# Mutating a nanobody against a putative thioredoxin

The starting design is a nanobody set against a putative thioredoxin from Methanosphaera stadtmanae.

Target: MVVLLEVFTSKNCPFCPKAIAAVEEAVKELGSQVEYKHYDVDEDVDKTMEYKIMSVPTIVVNGRVAFRDAPEPKRLISKIKRNMK

Starting design: EVQLVESGGGLVEAGGSLRLSCVASGLNLSHVPMAWFRQVPGQEREFVSHITWNGGTPYYADSVKGRFTISRDNAKNAMYLQMNELKPDDTAVYYCAAIEALLNPDGRIVLRKFWGQGTQVTVSS

Co-folded model of the target and the binder:
Amino acid sequence: MVVLLEVFTSKNCPFCPKAIAAVEEAVKELGSQVEYKHYDVDEDVDKTMEYKIMSVPTIVVNGRVAFRDAPEPKRLISKIKRNMK
Amino acid sequence: EVQLVESGGGLVEAGGSLRLSCVASGLNLSHVPMAWFRQVPGQEREFVSHITWNGGTPYYADSVKGRFTISRDNAKNAMYLQMNELKPDDTAVYYCAAIEALLNPDGRIVLRKFWGQGTQVTVSS
Repeated sequence: MVVLLEVFTSKNCPFCPKAIAAVEEAVKELGSQVEYKHYDVDEDVDKTMEYKIMSVPTIVVNGRVAFRDAPEPKRLISKIKRNMK
Repeated sequence: EVQLVESGGGLVEAGGSLRLSCVASGLNLSHVPMAWFRQVPGQEREFVSHITWNGGTPYYADSVKGRFTISRDNAKNAMYLQMNELKPDDTAVYYCAAIEALLNPDGRIVLRKFWGQGTQVTVSS
């Protein structure tokens, strides 16, 4: 099963680079089992409103908000694996 | 206090046109993304269109693409939605929305979301 991993960031966001790095590490480790999409809240207003994003960085797994911070890669990978079932 | 006020709704025959306006006070629209949503009673709000402040291409939901045009007038602190070739399925309350991104002292970006009160659009067959 492929897990949809969506990351919301903005410009001038101090913690967003760390969140992106964790997501990229998870994508590298999990390969074809993850589909990754990156949204900018200033550009992707529809997605930002649809998922009710309240802050950035925010990481969404299979349409549900999973982290409102920049998690360690291991925590993110564990969360993604729980959503593969 | 931030307020978004929609206007321009009404009753129109199928195939007709309407132009919606959204005027803001307490928020400078020239630096925030703006969007139109619509809602039919008993359903969740549906995305219609959005426009950025930085010159990006406007984006439209598939159901309205080619018929609706979003624009902004920064001098009037306003956003518009030109609706052409209206269909009965376009009947809804139309809401203007804006997102303000604020940097908290802790380094996180918090989003403040603003909604207008809505304007009714009714398309008769």

Numbering is sequential along each chain. The binder's CDR3 loop lies along target residues 53–56, pairing backbones with Met54 and Val56. CDR1 and CDR2 meet target Asp42, Glu43 and Val45, while framework aromatics cover target Asp46 and Met49. All structures and binding effects here are computed, not measured.

Mutations are always in the binder, and each candidate builds on the running best.

## Candidate 1

Q: With proline 33 to leucine and glycine 107 to alanine, predicted binding stays about the same. True or false?

A: True. Leu33 covers target Asp42 and Val45 as proline does. Ala107 sits closer against target Pro14 and Phe15, but binder Ile99 loses target Thr48. Neither mutation is kept.

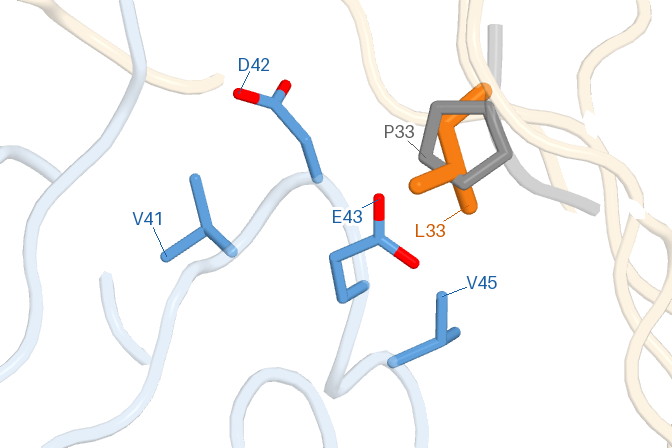
Proline 33 to leucine beside target Asp42 and Val45, with the old side chain gray, the new orange and target residues blue. Throughout, dashed lines are the polar contacts of just the one model drawn; the description keeps to bonds found in a majority of the models.

## Candidate 2

Q: Lysine 113 to aspartate makes a better predicted binder. Agree or disagree?

A: Disagree; it fares far worse and is dropped. Lysine rests on target Met49 and hydrogen-bonds to the target's Ile53 backbone. Aspartate is short and cannot donate that bond, which may explain why no reliable pose emerges.

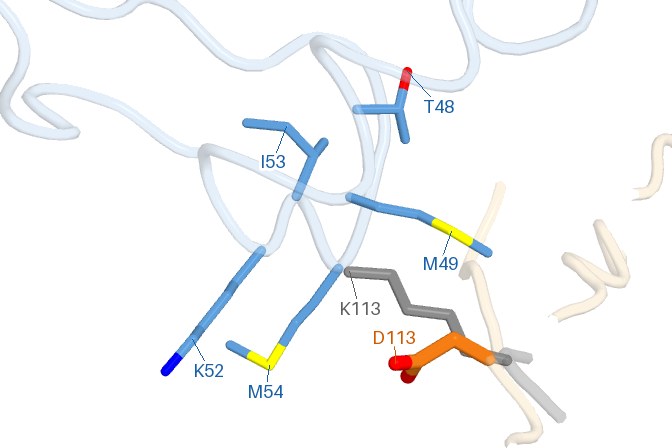
Lysine 113 to aspartate near target Met49 and Ile53.

## Candidate 3

Q: Should the pairing of isoleucine 109 to phenylalanine and leucine 111 to valine be avoided?

A: Yes, predicted binding drops. The original residues supply the backbone pairing, with Ile109 against target Cys13 and Val56, and Leu111 against target Val41, Ile53 and Met54. The candidate's placement is uncertain, and either the larger ring or the shorter valine could be responsible.

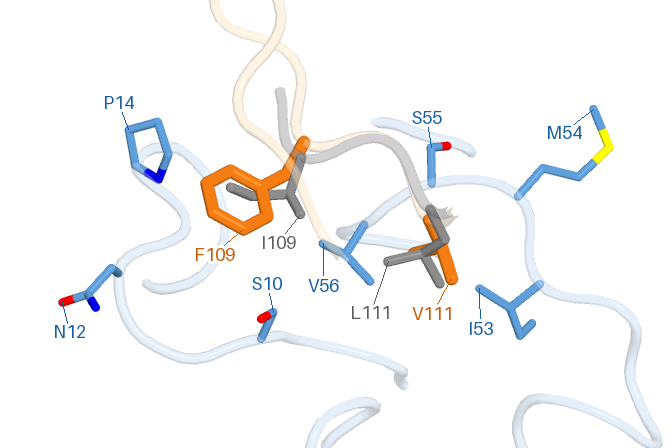
Isoleucine 109 to phenylalanine and leucine 111 to valine near target Met54 and Val56.

## Candidate 4

Q: How do proline 33 to threonine and asparagine 54 to isoleucine affect the computed favourability of binding?

A: It goes up, and both are kept. Thr33 replaces proline's packing with a hydrogen bond to target Asp42, a natural partner for a hydroxyl. Binder Ile54 trades asparagine's bond to target Glu43 for contact with target Lys11, while binder Ile99 loses target Thr48. Either mutation could account for the gain.

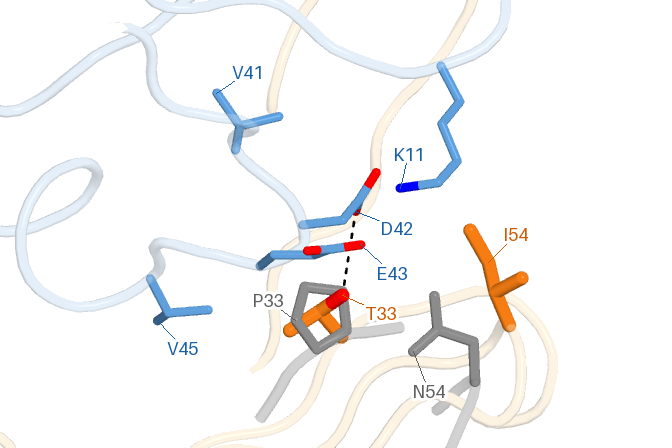
Proline 33 to threonine and asparagine 54 to isoleucine near target Lys11, Asp42 and Glu43.

## Candidate 5

Q: Is predicted binding lower or higher after leucine 111 to arginine and lysine 113 to arginine?

A: Much lower, so both are discarded. No dependable pose is found. Arg111 would bring charge to the nonpolar patch at target Val41, Ile53 and Met54, though Arg113 might also disturb lysine's hold on the target's Ile53 backbone.

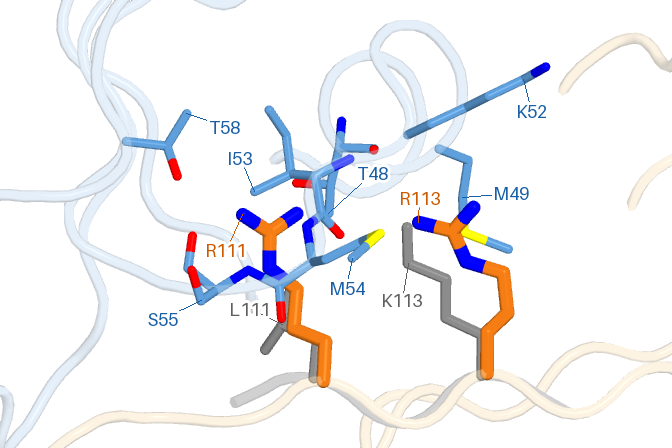
Leucine 111 and lysine 113, each to arginine, laid onto the earlier pose near target Met49, Ile53 and Met54.

## Candidate 6

Q: Tyrosine 59 to asparagine with isoleucine 109 to leucine leaves predicted binding about level. True or false?

A: True; neither is kept. Asn59 gives up only a faint contact with target Glu43, and Leu109 preserves isoleucine's packing and backbone bond. New contacts from binder Thr33 and His50 to target Asp42 bring no net gain.

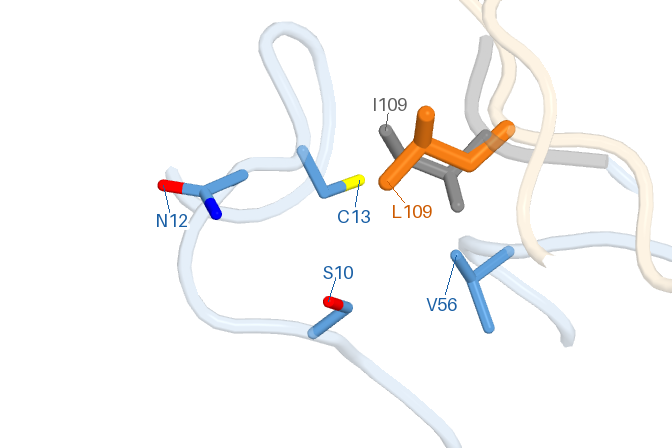
Isoleucine 109 to leucine near target Cys13 and Val56.

## Candidate 7

Q: Leucine 111 to threonine improves predicted binding. Agree or disagree?

A: Disagree; it is far worse and is rejected. This mutation alone leaves the pose unresolved. Shorter and more polar, threonine probably cannot fill leucine's place against target Val41, Ile53 and Met54.

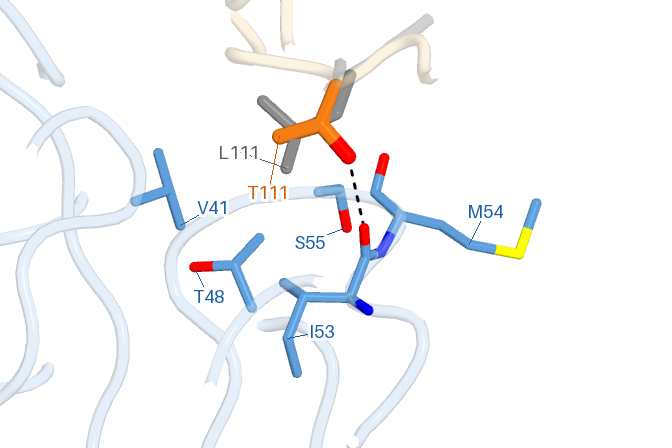
Leucine 111 to threonine near target Val41, Ile53 and Met54.

## Candidate 8

Q: Should isoleucine 99 to leucine with aspartate 106 to asparagine be avoided?

A: No, predicted binding improves, and both carry forward. Residue 99 shifts from target Val45 and Met49 to target Val41, while residue 106 loses its charge and still only grazes target Phe15. Leucine's branching may fit better, but the two effects cannot be separated.

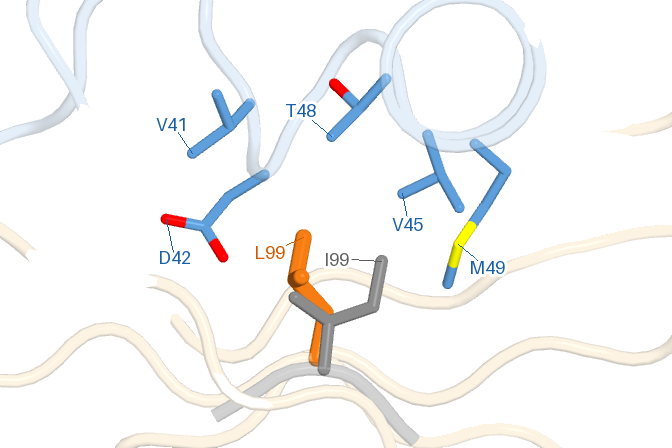
Isoleucine 99 to leucine near target Val41, Val45 and Met49.

## Candidate 9

Q: What does isoleucine 109 to valine do to the computed favourability of binding?

A: It rises, and valine stays. Packing against target Cys13 and Val56 and the backbone bond to Val56 all persist, so the contacts do not explain the gain. The smaller side chain may simply sit more easily.

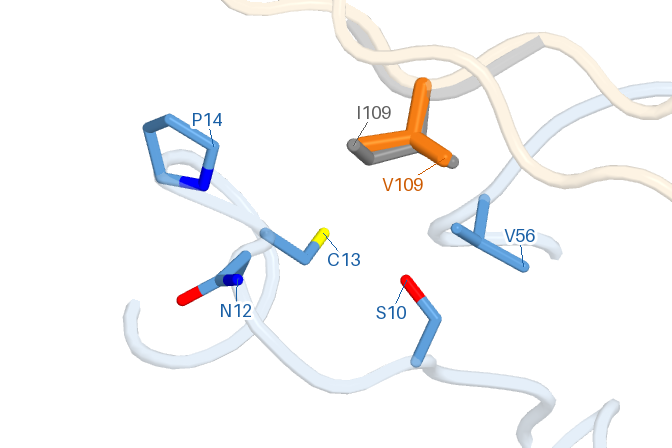
Isoleucine 109 to valine near target Cys13 and Val56.

## Candidate 10

Q: Is predicted binding lower or higher after alanine 101 to glutamine?

A: Neither; it is essentially unchanged, and alanine remains. Alanine makes no lasting contact, whereas glutamine hydrogen-bonds to target Ser10 and Asp42. Binder His50 loses its bond to the target's Glu43 backbone, perhaps offsetting this.

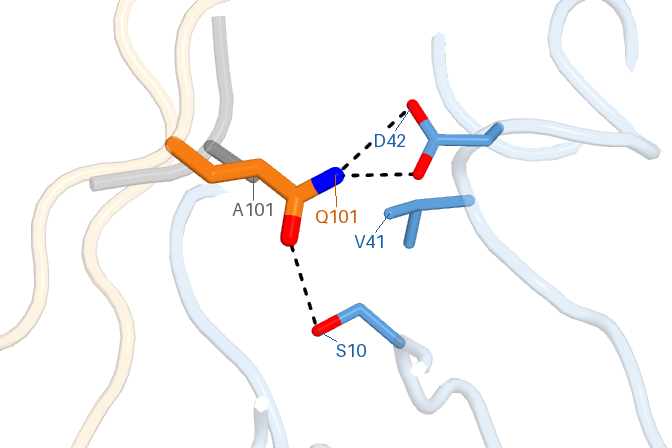
Alanine 101 to glutamine near target Ser10 and Asp42.

## Candidate 11

Q: With glycine 107 to valine and leucine 111 to methionine, predicted binding matches the running best. True or false?

A: False; it is far worse, with no trustworthy pose, and both are dropped. Valine might crowd target Pro14 and Phe15, which glycine just brushes. Methionine is nonpolar but may lack leucine's fit against target Val41, Ile53 and Met54.

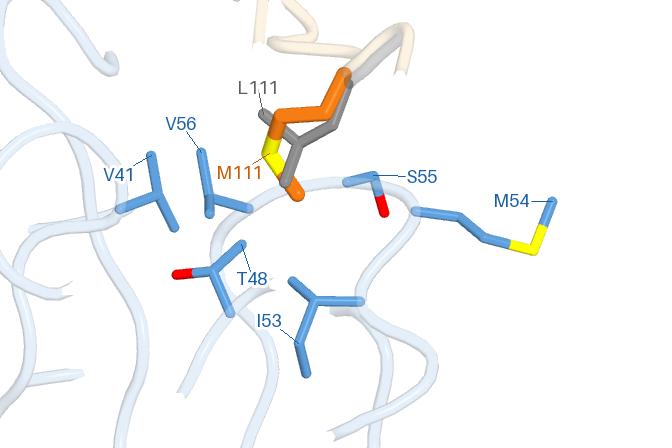
Leucine 111 to methionine near target Val41, Ile53 and Met54.

## Candidate 12

Q: Alanine 101 to glutamine with lysine 113 to histidine gives a better predicted binder. Agree or disagree?

A: Agree, and both are adopted. Gln101 again bonds to target Ser10 and Asp42. His113 loses lysine's bond to the target's Thr48 backbone but keeps the one to Ile53, and its ring lies against target Thr48, Met49 and Lys52. Binder Ala97 also reaches Met49. Since glutamine alone is neutral, histidine probably makes the difference, alone or in combination.

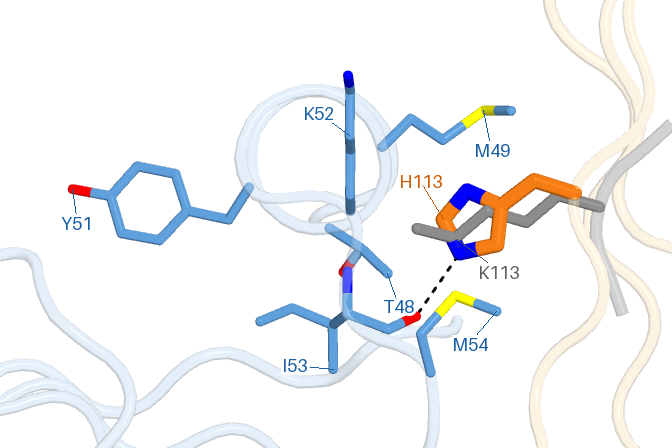
Lysine 113 to histidine near target Thr48, Met49, Lys52 and Ile53.

## Candidate 13

Q: Should leucine 103 to glutamate with leucine 111 to lysine be avoided?

A: Yes, predicted binding falls sharply, and the pose becomes uncertain. Both put charge where leucine makes nonpolar contact, at target Pro14 for residue 103 and around target Val41 and Ile53 for residue 111. Either could be costly.

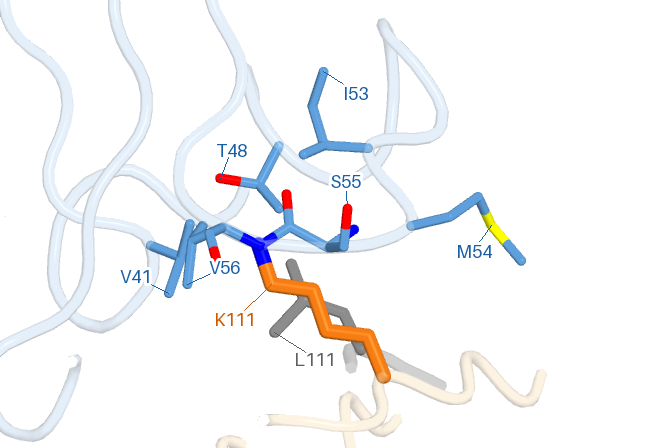
Leucine 111 to lysine, laid onto the earlier pose near target Val41, Ile53 and Met54.

## Candidate 14

Q: How does the computed favourability of binding respond to alanine 97 to glycine and leucine 111 to arginine?

A: It drops steeply, and neither is kept. Glycine removes the methyl touching target Met49, and arginine again displaces leucine from its nonpolar patch. With no settled pose, the cause is unclear, though earlier candidates point toward position 111.

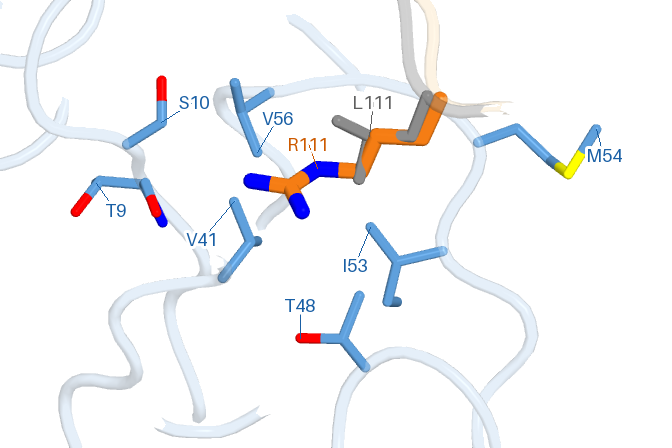
Leucine 111 to arginine, laid onto the earlier pose near target Val41, Ile53 and Met54.

## Candidate 15

Q: Is predicted binding lower or higher after threonine 52 to asparagine?

A: Essentially the same, so threonine stays. Asparagine exchanges a marginal contact with target Asp42 for a hydrogen bond to target Glu43. That bond may do little more than replace bonds to water.

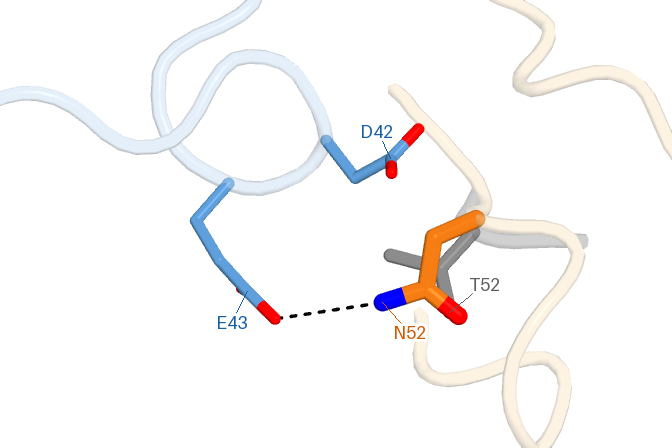
Threonine 52 to asparagine near target Asp42 and Glu43.

## Candidate 16

Q: Tryptophan 53 to serine with arginine 108 to threonine leaves predicted binding about equal. True or false?

A: False; it improves, and both are kept. Binder Ser53 gives up tryptophan's light touch on target Asp42. Thr108 settles against target Phe15 and Pro57, where arginine only skims target Phe15 and Arg68. Binder Gly107 gains a backbone bond to target Phe15, Gln101 bonds to target Asn12, and Leu99 reaches target Val45. Smaller side chains may allow closer seating, but neither mutation is tested alone.

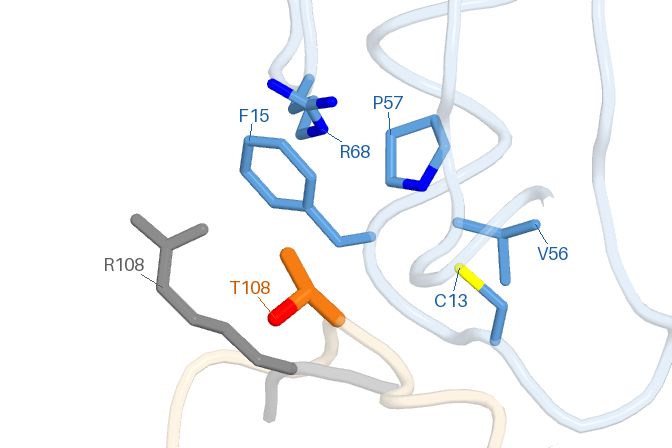
Arginine 108 to threonine near target Phe15, Pro57 and Arg68.

## What the target favours

Candidate 16 is the overall best, predicted to bind far better than the start, with a confidently modelled interface.

Final design: EVQLVESGGGLVEAGGSLRLSCVASGLNLSHVTMAWFRQVPGQEREFVSHITSIGGTPYYADSVKGRFTISRDNAKNAMYLQMNELKPDDTAVYYCAALEQLLNPNGTVVLRHFWGQGTQVTVSS

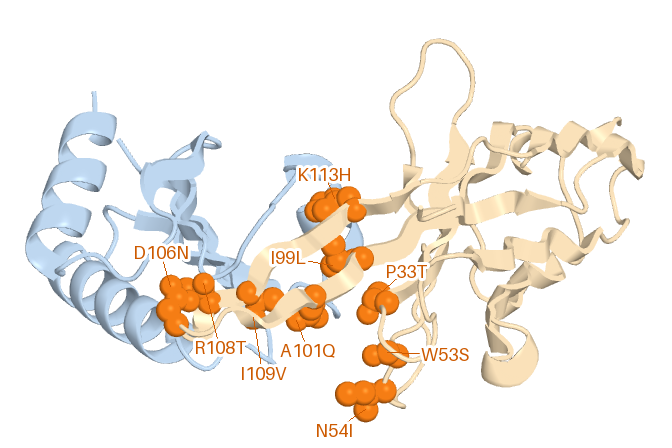
The final complex, target pale blue and binder pale orange, with side chains that differ from the start as orange spheres.

The predictions favour a CDR3 that pairs backbones with target Met54 and Val56, with leucine at binder position 111 and a compact aliphatic residue, best valine, at 109. Histidine at 113 donates to the target's Ile53 backbone and joins binder Phe37, Ala97 and Trp115 around target Met49.

The best design also sets Leu99 against target Val41 and Val45, Leu103 against target Pro14, and small Gly107 and Thr108 beside target Phe15, while polar Thr33, His50 and Gln101 engage target Asp42. These roles are less well isolated.

The predictions argue against aspartate at 113, against counting on an extra hydrogen bond alone, and above all against replacing Leu111: every candidate that does so fares worse, although only threonine is tested by itself.